Recognition of a cyanobacterial YlxR domain by a nanobody

A lone phenylalanine stands at the end of a helix in the YlxR domain-containing protein from Cyanobacteriota, just before a tail rich in small residues. This protein is the target of a series of nanobody candidates. Every structure and binding outcome described here is a computed prediction, not a measurement.

Target sequence: MNERPILRRCVACRQLLDRRQLWRVVRDHRDGVLLDTGMGRSAYLCPTEDCLEEARRRKRLQKALRCQVPDAVITVLQERFSPGTGVSAEAN

Starting nanobody, numbered sequentially rather than by an antibody scheme: EVQLVESGGGLVQAGGSLRLSCAASGFFVSIIVMGWYRQAPGKQRVVVASINLLGTTKYPDSVKGRFTISRDNAKNTVYLQMNSLKPEDTAVYYCAKRVEVVPVKFHWGQGTQVTVSS

Structure prediction before any mutation:
């Protein structure tokens, strides 16, 4: 039995894509702006440098979420492309 | 919705090899940093391999040259090839994805036991 994909639109390129292919940025009711988790208004973004730069330059995440997006969130997304970025050693 | 299922653990003699698998659902492994961690009894979970979305890998010195992380995007699966195993590699092995920015949190699988006998 094939599972049908749930589609979402990238805030940068406007393509409609399987949400599993997209990063999810969430304006959480309690915890502010989160990545890939949380409850609240969500914005979806292609995991490409072009879409991230468009979103940063044109404030696409801020417009979609209707709030400020901390620089730390943008930095984490940029670091997903960075060669040599280590994974955090502590998990708990 | 997000699930990580580790498999491939077992008992092996020192010097032997194992390949661990992590089947993911709810997201594609190709869009995020994935990692393998291990936890020996009474110790903290520590990273043993990571792979970013460009395919760049990193390893701590304790396993460098012996362990290799890879992924198969078509199967949505991440692997850990472990060679030249030592008794000190005995641990429960977990795969994980990072979930939050601050504080850093991870989505974990249930783990798979690796036991290396002398």
């Amino acid at each position: 039995m094939n599972e049908r994909p749930i589609l979402r639109r990238c805030v940068a390129c406007r393509q409609l894509l399987d949400r599993r292919q997209l990063w999810r940025v969430v304006r959480d009711h309690r915890d502010g702006v989160l990545l890939d988790t949380g409850m609240g208004r969500s914005a979806y973004l292609c995991p490409t440098e072009d879409c991230l730069e468009e979103a940063r330059r044109r404030k696409r995440l801020q417009k979609a979420l209707r709030c400020q997006v901390p620089d730390a969130v943008i930095t984490v997304l940029q670091e997903r492309f960075s060669p040599g970025t280590g994974v955090s050693a502590e998990a708990n | 919705e997000v699930q990580l299922v580790e498999s491939g653990g077992g008992l092996v003699q020192a010097g032997g090899s194992l390949r661990l698998s992590c089947a993911a659902s709810g997201f594609f492994v190709s869009i995020i940093v994935m990692g393998w961690y291990r936890q020996a009894p009474g110790k903290q979970r520590v990273v043993v391999a990571s792979i970013n979305l460009l395919g760049t890998t990193k390893y701590p010195d304790s396993v460098k040259g012996r362990f290799t992380i890879s992924r198969d995007n078509a199967k949505n699966t991440v692997y850990l090839q472990m060679n030249s195993l030592k008794p000190e590699d005995t641990a429960v092995y977990y795969c994980a994805k990072r979930v939050e920015v601050v504080p850093v949190k991870f989505h974990w699988g249930q783990g798979t036991q690796v036991t290396v006998s002398s």

Of the binder's three recognition loops, CDR1 lies against target Trp23, CDR2 meets target Phe81, and CDR3 reaches target Leu35 and Val76. Each candidate is made from and compared with the reference, the best design so far. Swapped residues always belong to the binder, and the residues they touch to the target.

The first candidate combines Phe28Glu and Val33Ser in CDR1 with Lys97His in CDR3. Phe28 lies against Arg20 and Gln21 and shares a backbone hydrogen bond with Arg20, while Val33 grazes Val87 and Lys97 grazes Asp36. The swaps are predicted to be tolerated, ranking about the same, and the reference stands. Glu28 keeps only the packing on Arg20, but His97 hydrogen-bonds to Asp36, so loss and gain may cancel.

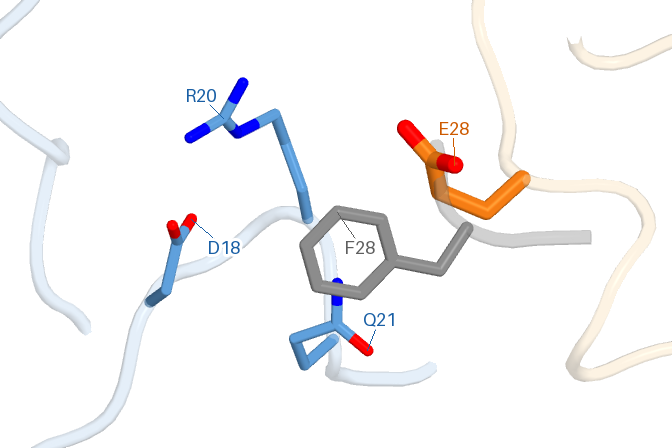
Phe28Glu beside target Arg20 and Gln21, with the old side chain gray, the new one orange and target residues blue. Throughout, dashed lines are the polar contacts of just the one model drawn; the description keeps to bonds found in a majority of the models.

The next candidate pairs Phe28Thr, at the same Arg20 contact, with Ser50Val in CDR2, where serine touches Val87. It ranks better and becomes the reference. Thr28 hydrogen-bonds to the Arg20 backbone, Val50 only brushes the tail, and binder Lys97 gains a salt bridge to Asp36. These polar contacts may explain the gain, though neither swap is tested alone.

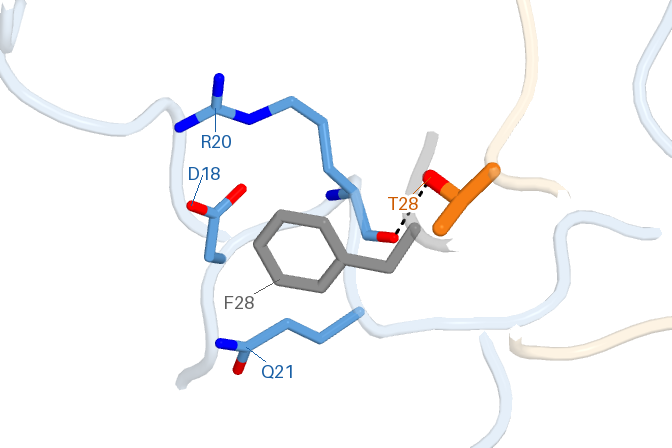
Phe28Thr beside target Asp18, Arg20 and Gln21.

Gly35Met in CDR1 comes with Val99Gln and Val104Glu in CDR3. Of the old residues, only Val99 has a steady contact, a backbone hydrogen bond with Leu35. Predicted binding is stronger, and all three swaps are carried forward. Gln99 keeps that bond, Glu104 finds no steady partner, and Met35 reaches Val87, plausibly covering nonpolar surface that glycine cannot.

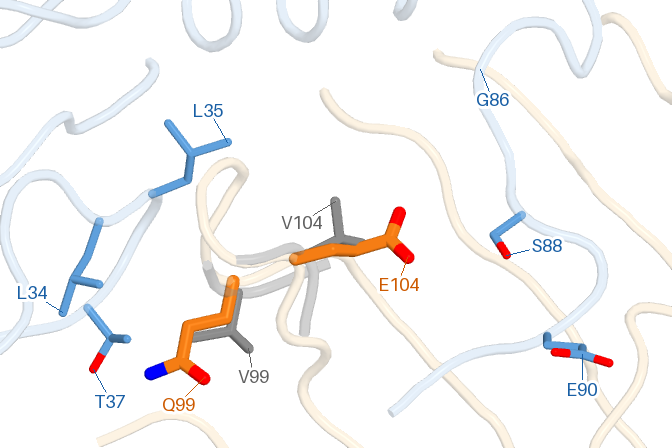
Val99Gln and Val104Glu with target Leu35, Thr37 and Ser88.

Asn52Asp in CDR2 and Phe106Val in CDR3 follow. Asn52 hydrogen-bonds to the backbone of Arg80 and Phe81, and Phe106 rests on Ala91. The candidate ranks far worse, and no reliable complex emerges. A helix end exposes carbonyl oxygens, to which asparagine can donate hydrogen bonds and aspartate cannot, although the lost ring may also matter.

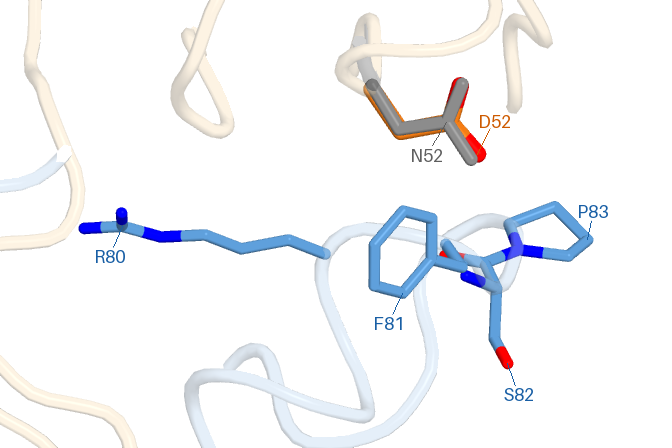
Asn52Asp laid onto the reference pose, near target Arg80 and Phe81.

Leu54Ile and Lys58Trp in CDR2 accompany Val102Tyr in CDR3. Leu54 lies against Phe81 and Lys58 against Gly84, while Val102 skims Ala72. The set is predicted to impair binding and is dropped. Trp58 spreads over Pro83, Gly84 and Thr85, but Ile54 scarcely reaches Phe81 and Tyr102 has no steady partner. Extra tail contact apparently fails to make up for looser packing on the phenylalanine.

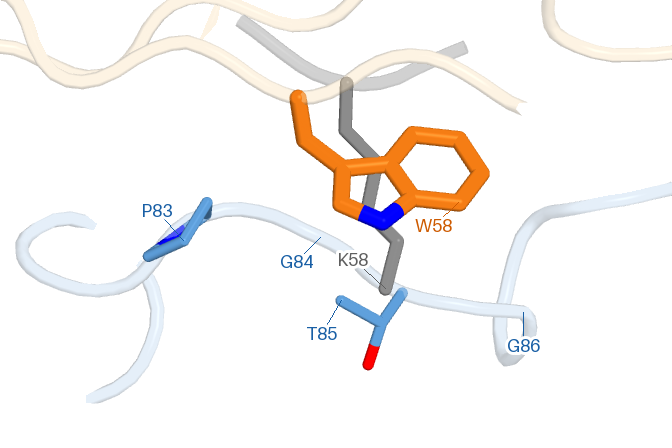
Lys58Trp beside target Pro83, Gly84 and Thr85.

Asn52Trp replaces the amide at the helix end, and Arg98Leu replaces a CDR3 arginine that touches Val76 and hydrogen-bonds to the Gly86 backbone. Predicted binding is far weaker, with no dependable placement of the nanobody. Both swaps remove side chains that bond to target backbone, so either could be responsible.

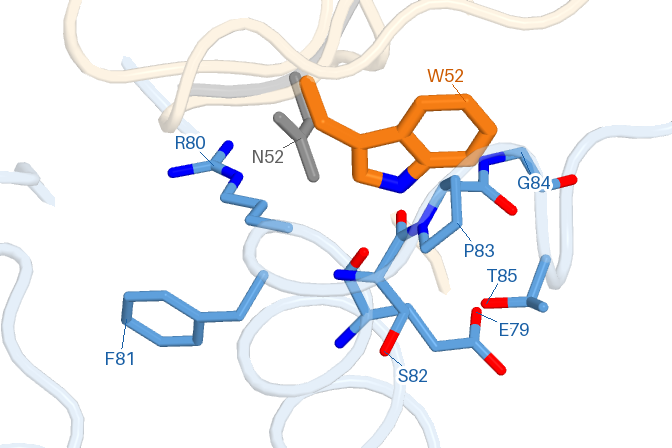
Asn52Trp laid onto the reference pose, among target residues Glu79 to Thr85.

Another candidate carries Ile31Phe, Met35Ile and His107Ser. Ile31 in CDR1 nestles among Gln21, Leu22, Trp23 and Pro47, Met35 touches Val87, and His107 in CDR3 touches Thr37. It ranks far worse. The nanobody shifts, Phe31 keeps a backbone bond to Trp23 but loses packing there and on Leu22, and the other two positions disengage. The ring probably fits this hollow less well than isoleucine.

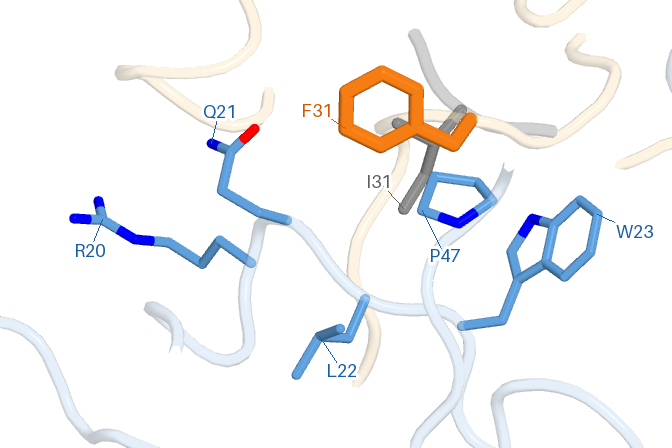
Ile31Phe with target Gln21, Leu22, Trp23 and Pro47.

Val101Thr and Phe106Tyr each bring a hydroxyl into CDR3, where Val101 sits on Ala72, Val73 and Val76 and Phe106 on Ala91. The pair is predicted to be severely damaging. In a shifted pose, Thr101 leaves the helix and merely grazes Ala89, while Tyr106 holds no steady contact. The cost of burying hydroxyls against nonpolar surfaces is a likely cause.

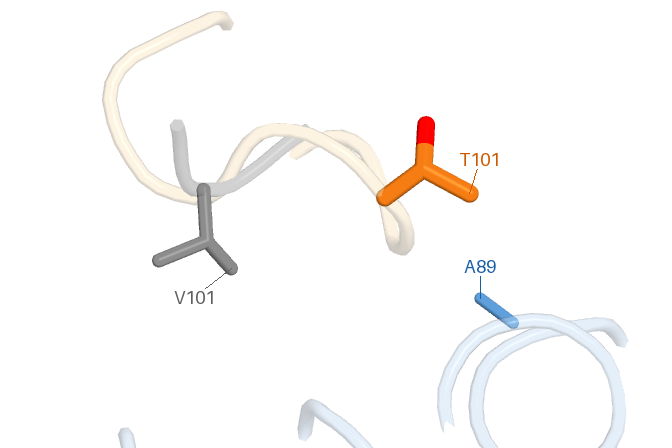
Val101Thr near target Ala89, with the old binder laid onto the new pose.

Phe27Glu and Val33Thr in CDR1 are joined by Leu54Ile. Phe27 brushes Asp36, Val33 now leans on Arg80, and Leu54 on Phe81. This candidate ranks far worse and yields no trustworthy pose. Disturbed packing at the helix end, or an acid placed near Asp36, could contribute.

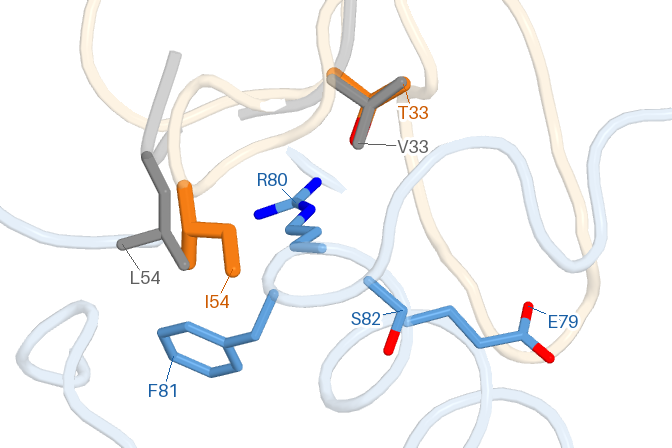
Val33Thr and Leu54Ile laid onto the reference pose, by target Arg80 and Phe81.

Ile31Tyr and Arg98Gly alter the residue in the Trp23 hollow and the one spanning Val76 and Gly86. They are predicted to impair binding greatly, leaving the bound position uncertain. Tyrosine may be too bulky for the hollow, and glycine offers neither arginine's packing nor its hydrogen-bonding tip.

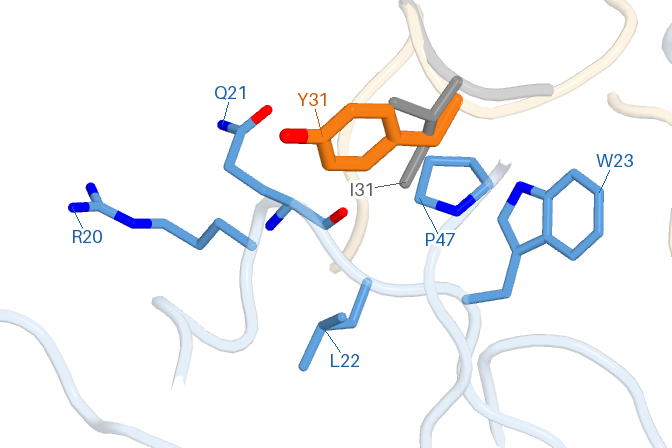
Ile31Tyr laid onto the reference pose, by target Trp23 and Pro47.

Arg98Phe changes the same link between Val76 and Gly86, this time with His107Gln at the Thr37 contact. Predicted binding is far weaker, and no convincing complex forms. A phenyl ring cannot donate a hydrogen bond to the tail, a plausible cause that cannot be separated from the histidine's removal.

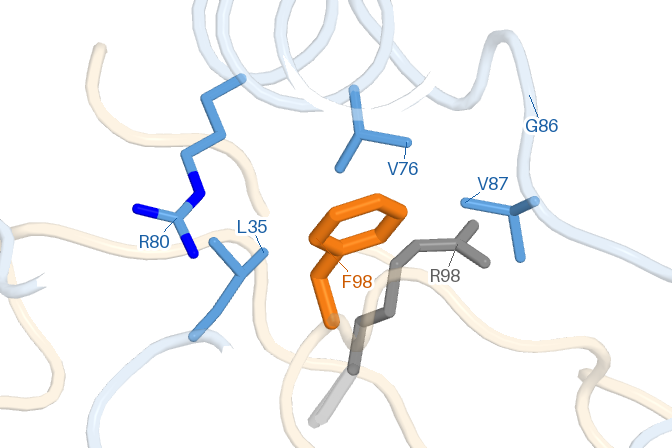
Arg98Phe laid onto the reference pose, near target Val76 and Gly86.

Thr56Ser in CDR2 is paired with Glu100Leu in CDR3. Thr56 touches Pro83, and Glu100 lies against Leu34. The pair is predicted to be advantageous, giving a new reference. Ser56 retains Pro83, and Leu100 covers both Asp31 and Leu34. Elsewhere, binder Arg45 and Glu104 gain hydrogen bonds to Ala91 and Ser88, respectively. Leucine probably suits a nonpolar patch with an acidic neighbor better than glutamate does.

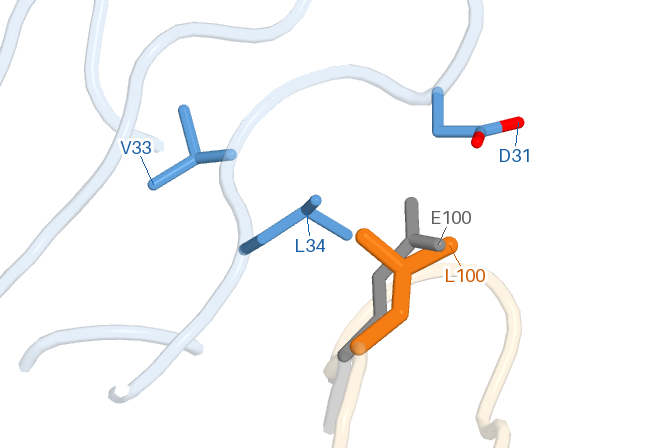
Glu100Leu with target Asp31, Val33 and Leu34.

Next come Thr28Arg, where threonine bonds to the Arg20 backbone, and Leu54Thr, where leucine covers Phe81. The candidate ranks far worse. Arg28 touches Arg20 without the bond, Thr54 hardly meets Phe81, and several tail contacts disappear. Neighboring positive charges and a side chain too short for the phenylalanine may both count.

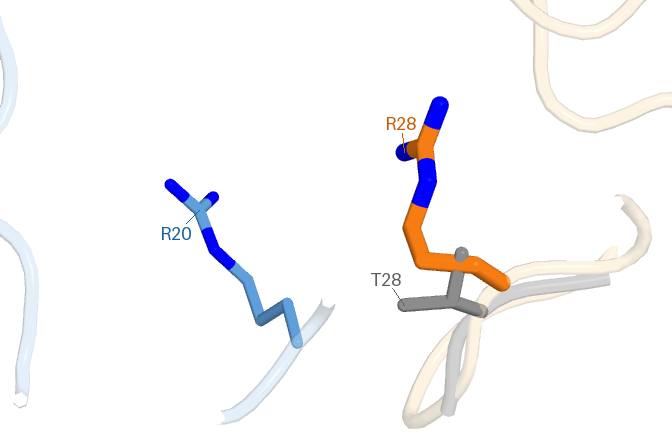
Thr28Arg beside target Arg20.

Ile32Tyr in CDR1 arrives with Arg98Leu and Leu100Ala. Ile32 rests on Arg80, Arg98 spans Val76 and Gly86, and Leu100 covers Asp31 and Leu34. Together they are predicted to be highly damaging. Tyr32 adds contact with Trp23 and a hydrogen bond to Asp36, but Leu98 keeps only Val76 and Ala100 scarcely reaches Leu34. The CDR3 losses seem to outweigh anything tyrosine offers.

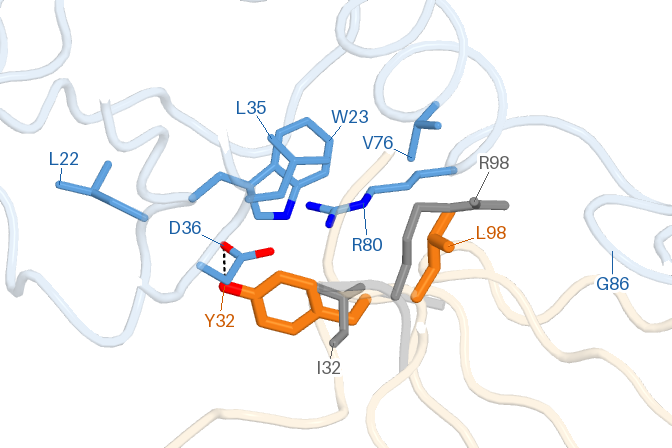
Ile32Tyr and Arg98Leu with target Trp23, Asp36, Val76, Arg80 and Gly86.

Ile31Asn, Val50Ser and Gln99Ile change residues that respectively fill the Trp23 hollow, touch Val87 and pair with the Leu35 backbone. Predicted binding is much weaker. Asn31 bonds to Arg20 and Trp23 but packs only against Pro47, Ser50 loses Val87, and Ile99 keeps the pairing while adding Thr37. Lost nonpolar packing is the likeliest explanation.

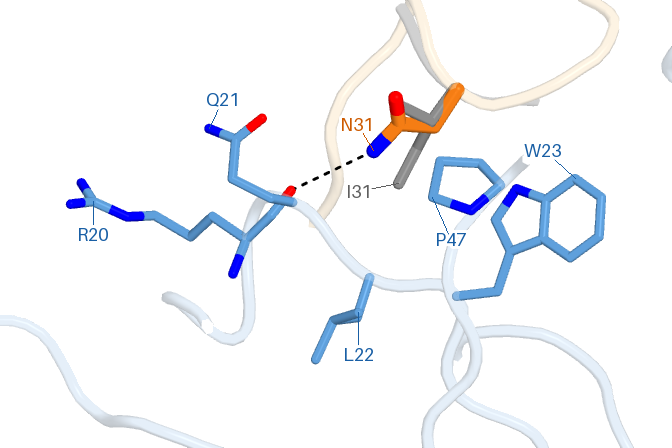
Ile31Asn with target Arg20, Trp23 and Pro47.

Val50Gly and Asn52Gly remove one side chain that touches Val87 and another that now bonds to the backbone of Arg80, Phe81 and Ser82. The candidate ranks worse. Both glycines make only glancing contact, and binder Tyr37 and Arg45 lose their hydrogen bonds to the tail, suggesting that CDR2 helps hold that segment in place.

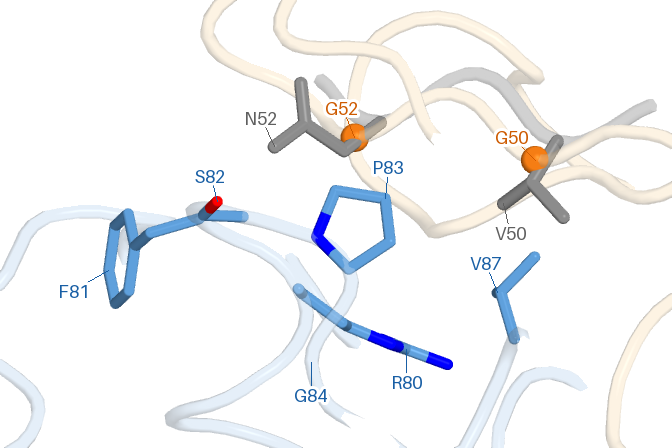
Val50Gly and Asn52Gly with target Arg80, Phe81, Ser82 and Val87.

Thr28Pro and Phe106Trp act on the bond to Arg20 and the contact with Ala91. The pair is predicted to impair binding sharply. Pro28 only skims Arg20, Trp106 lies on Val87 instead, and binder Tyr37 and Arg45 lose Ala91. Proline cannot donate a hydrogen bond, and the larger ring may displace the tail.

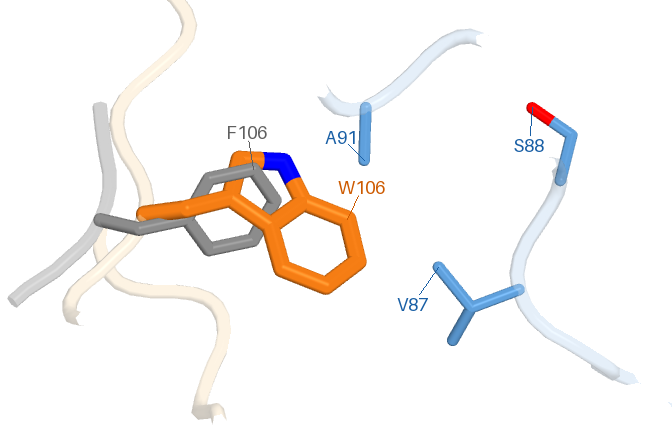
Phe106Trp with target Val87, Ser88 and Ala91.

Val33Ala shortens a side chain resting on Arg80, while Asn52Arg lengthens the one bonded to the helix end. The candidate ranks far worse, with no credible bound arrangement. Arginine can donate hydrogen bonds, but is probably too long for this niche and may be repelled by target Arg80.

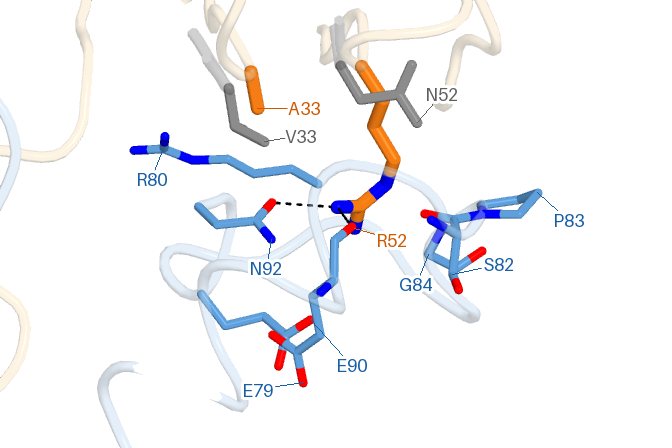
Asn52Arg and Val33Ala laid onto the reference pose, near target Arg80 and Ser82.

The best design overall is the reference established by Thr56Ser and Glu100Leu, which also carries Phe28Thr, Gly35Met, Ser50Val, Val99Gln and Val104Glu. It ranks far better than the start, and its interface is predicted with confidence.

Final sequence: EVQLVESGGGLVQAGGSLRLSCAASGFTVSIIVMMWYRQAPGKQRVVVAVINLLGSTKYPDSVKGRFTISRDNAKNTVYLQMNSLKPEDTAVYYCAKRQLVVPEKFHWGQGTQVTVSS

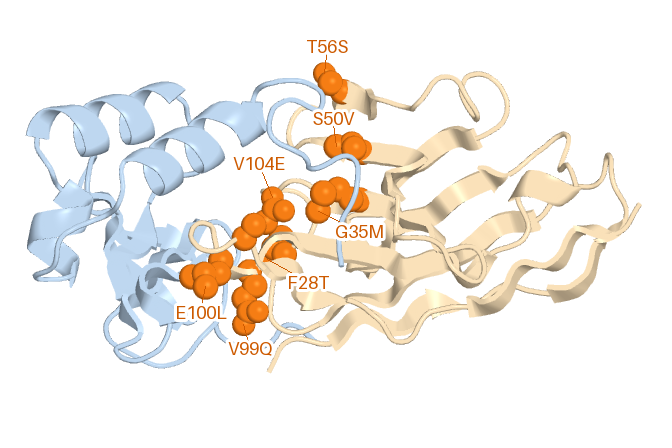
The whole final complex, with the target pale blue, the binder pale orange and side chains that differ from the start as orange spheres.

Because the swaps come in groups, preferences at single positions remain inferences. The predictions favor a binder with well-fitted aliphatic side chains: Ile31 in the target's Trp23 hollow, Leu54 on Phe81, Leu100 on Leu34, Val101 on the helix, and Met35 and Val50 on Val87. They also favor hydrogen bonds to exposed target backbone, from binder Thr28 at Arg20, the compact amide of Asn52 at the helix end, and the long Arg98 at Gly86. Binder Lys97 pairs with the charge of Asp36, while binder Phe106 and nearby framework residues hold the tail. The predictions disfavor aromatic or polar replacements at binder position 31, charge, bulk or glycine at 52, loss of arginine at 98, and shorter or more polar side chains on the nonpolar patches, even when new contacts appear elsewhere.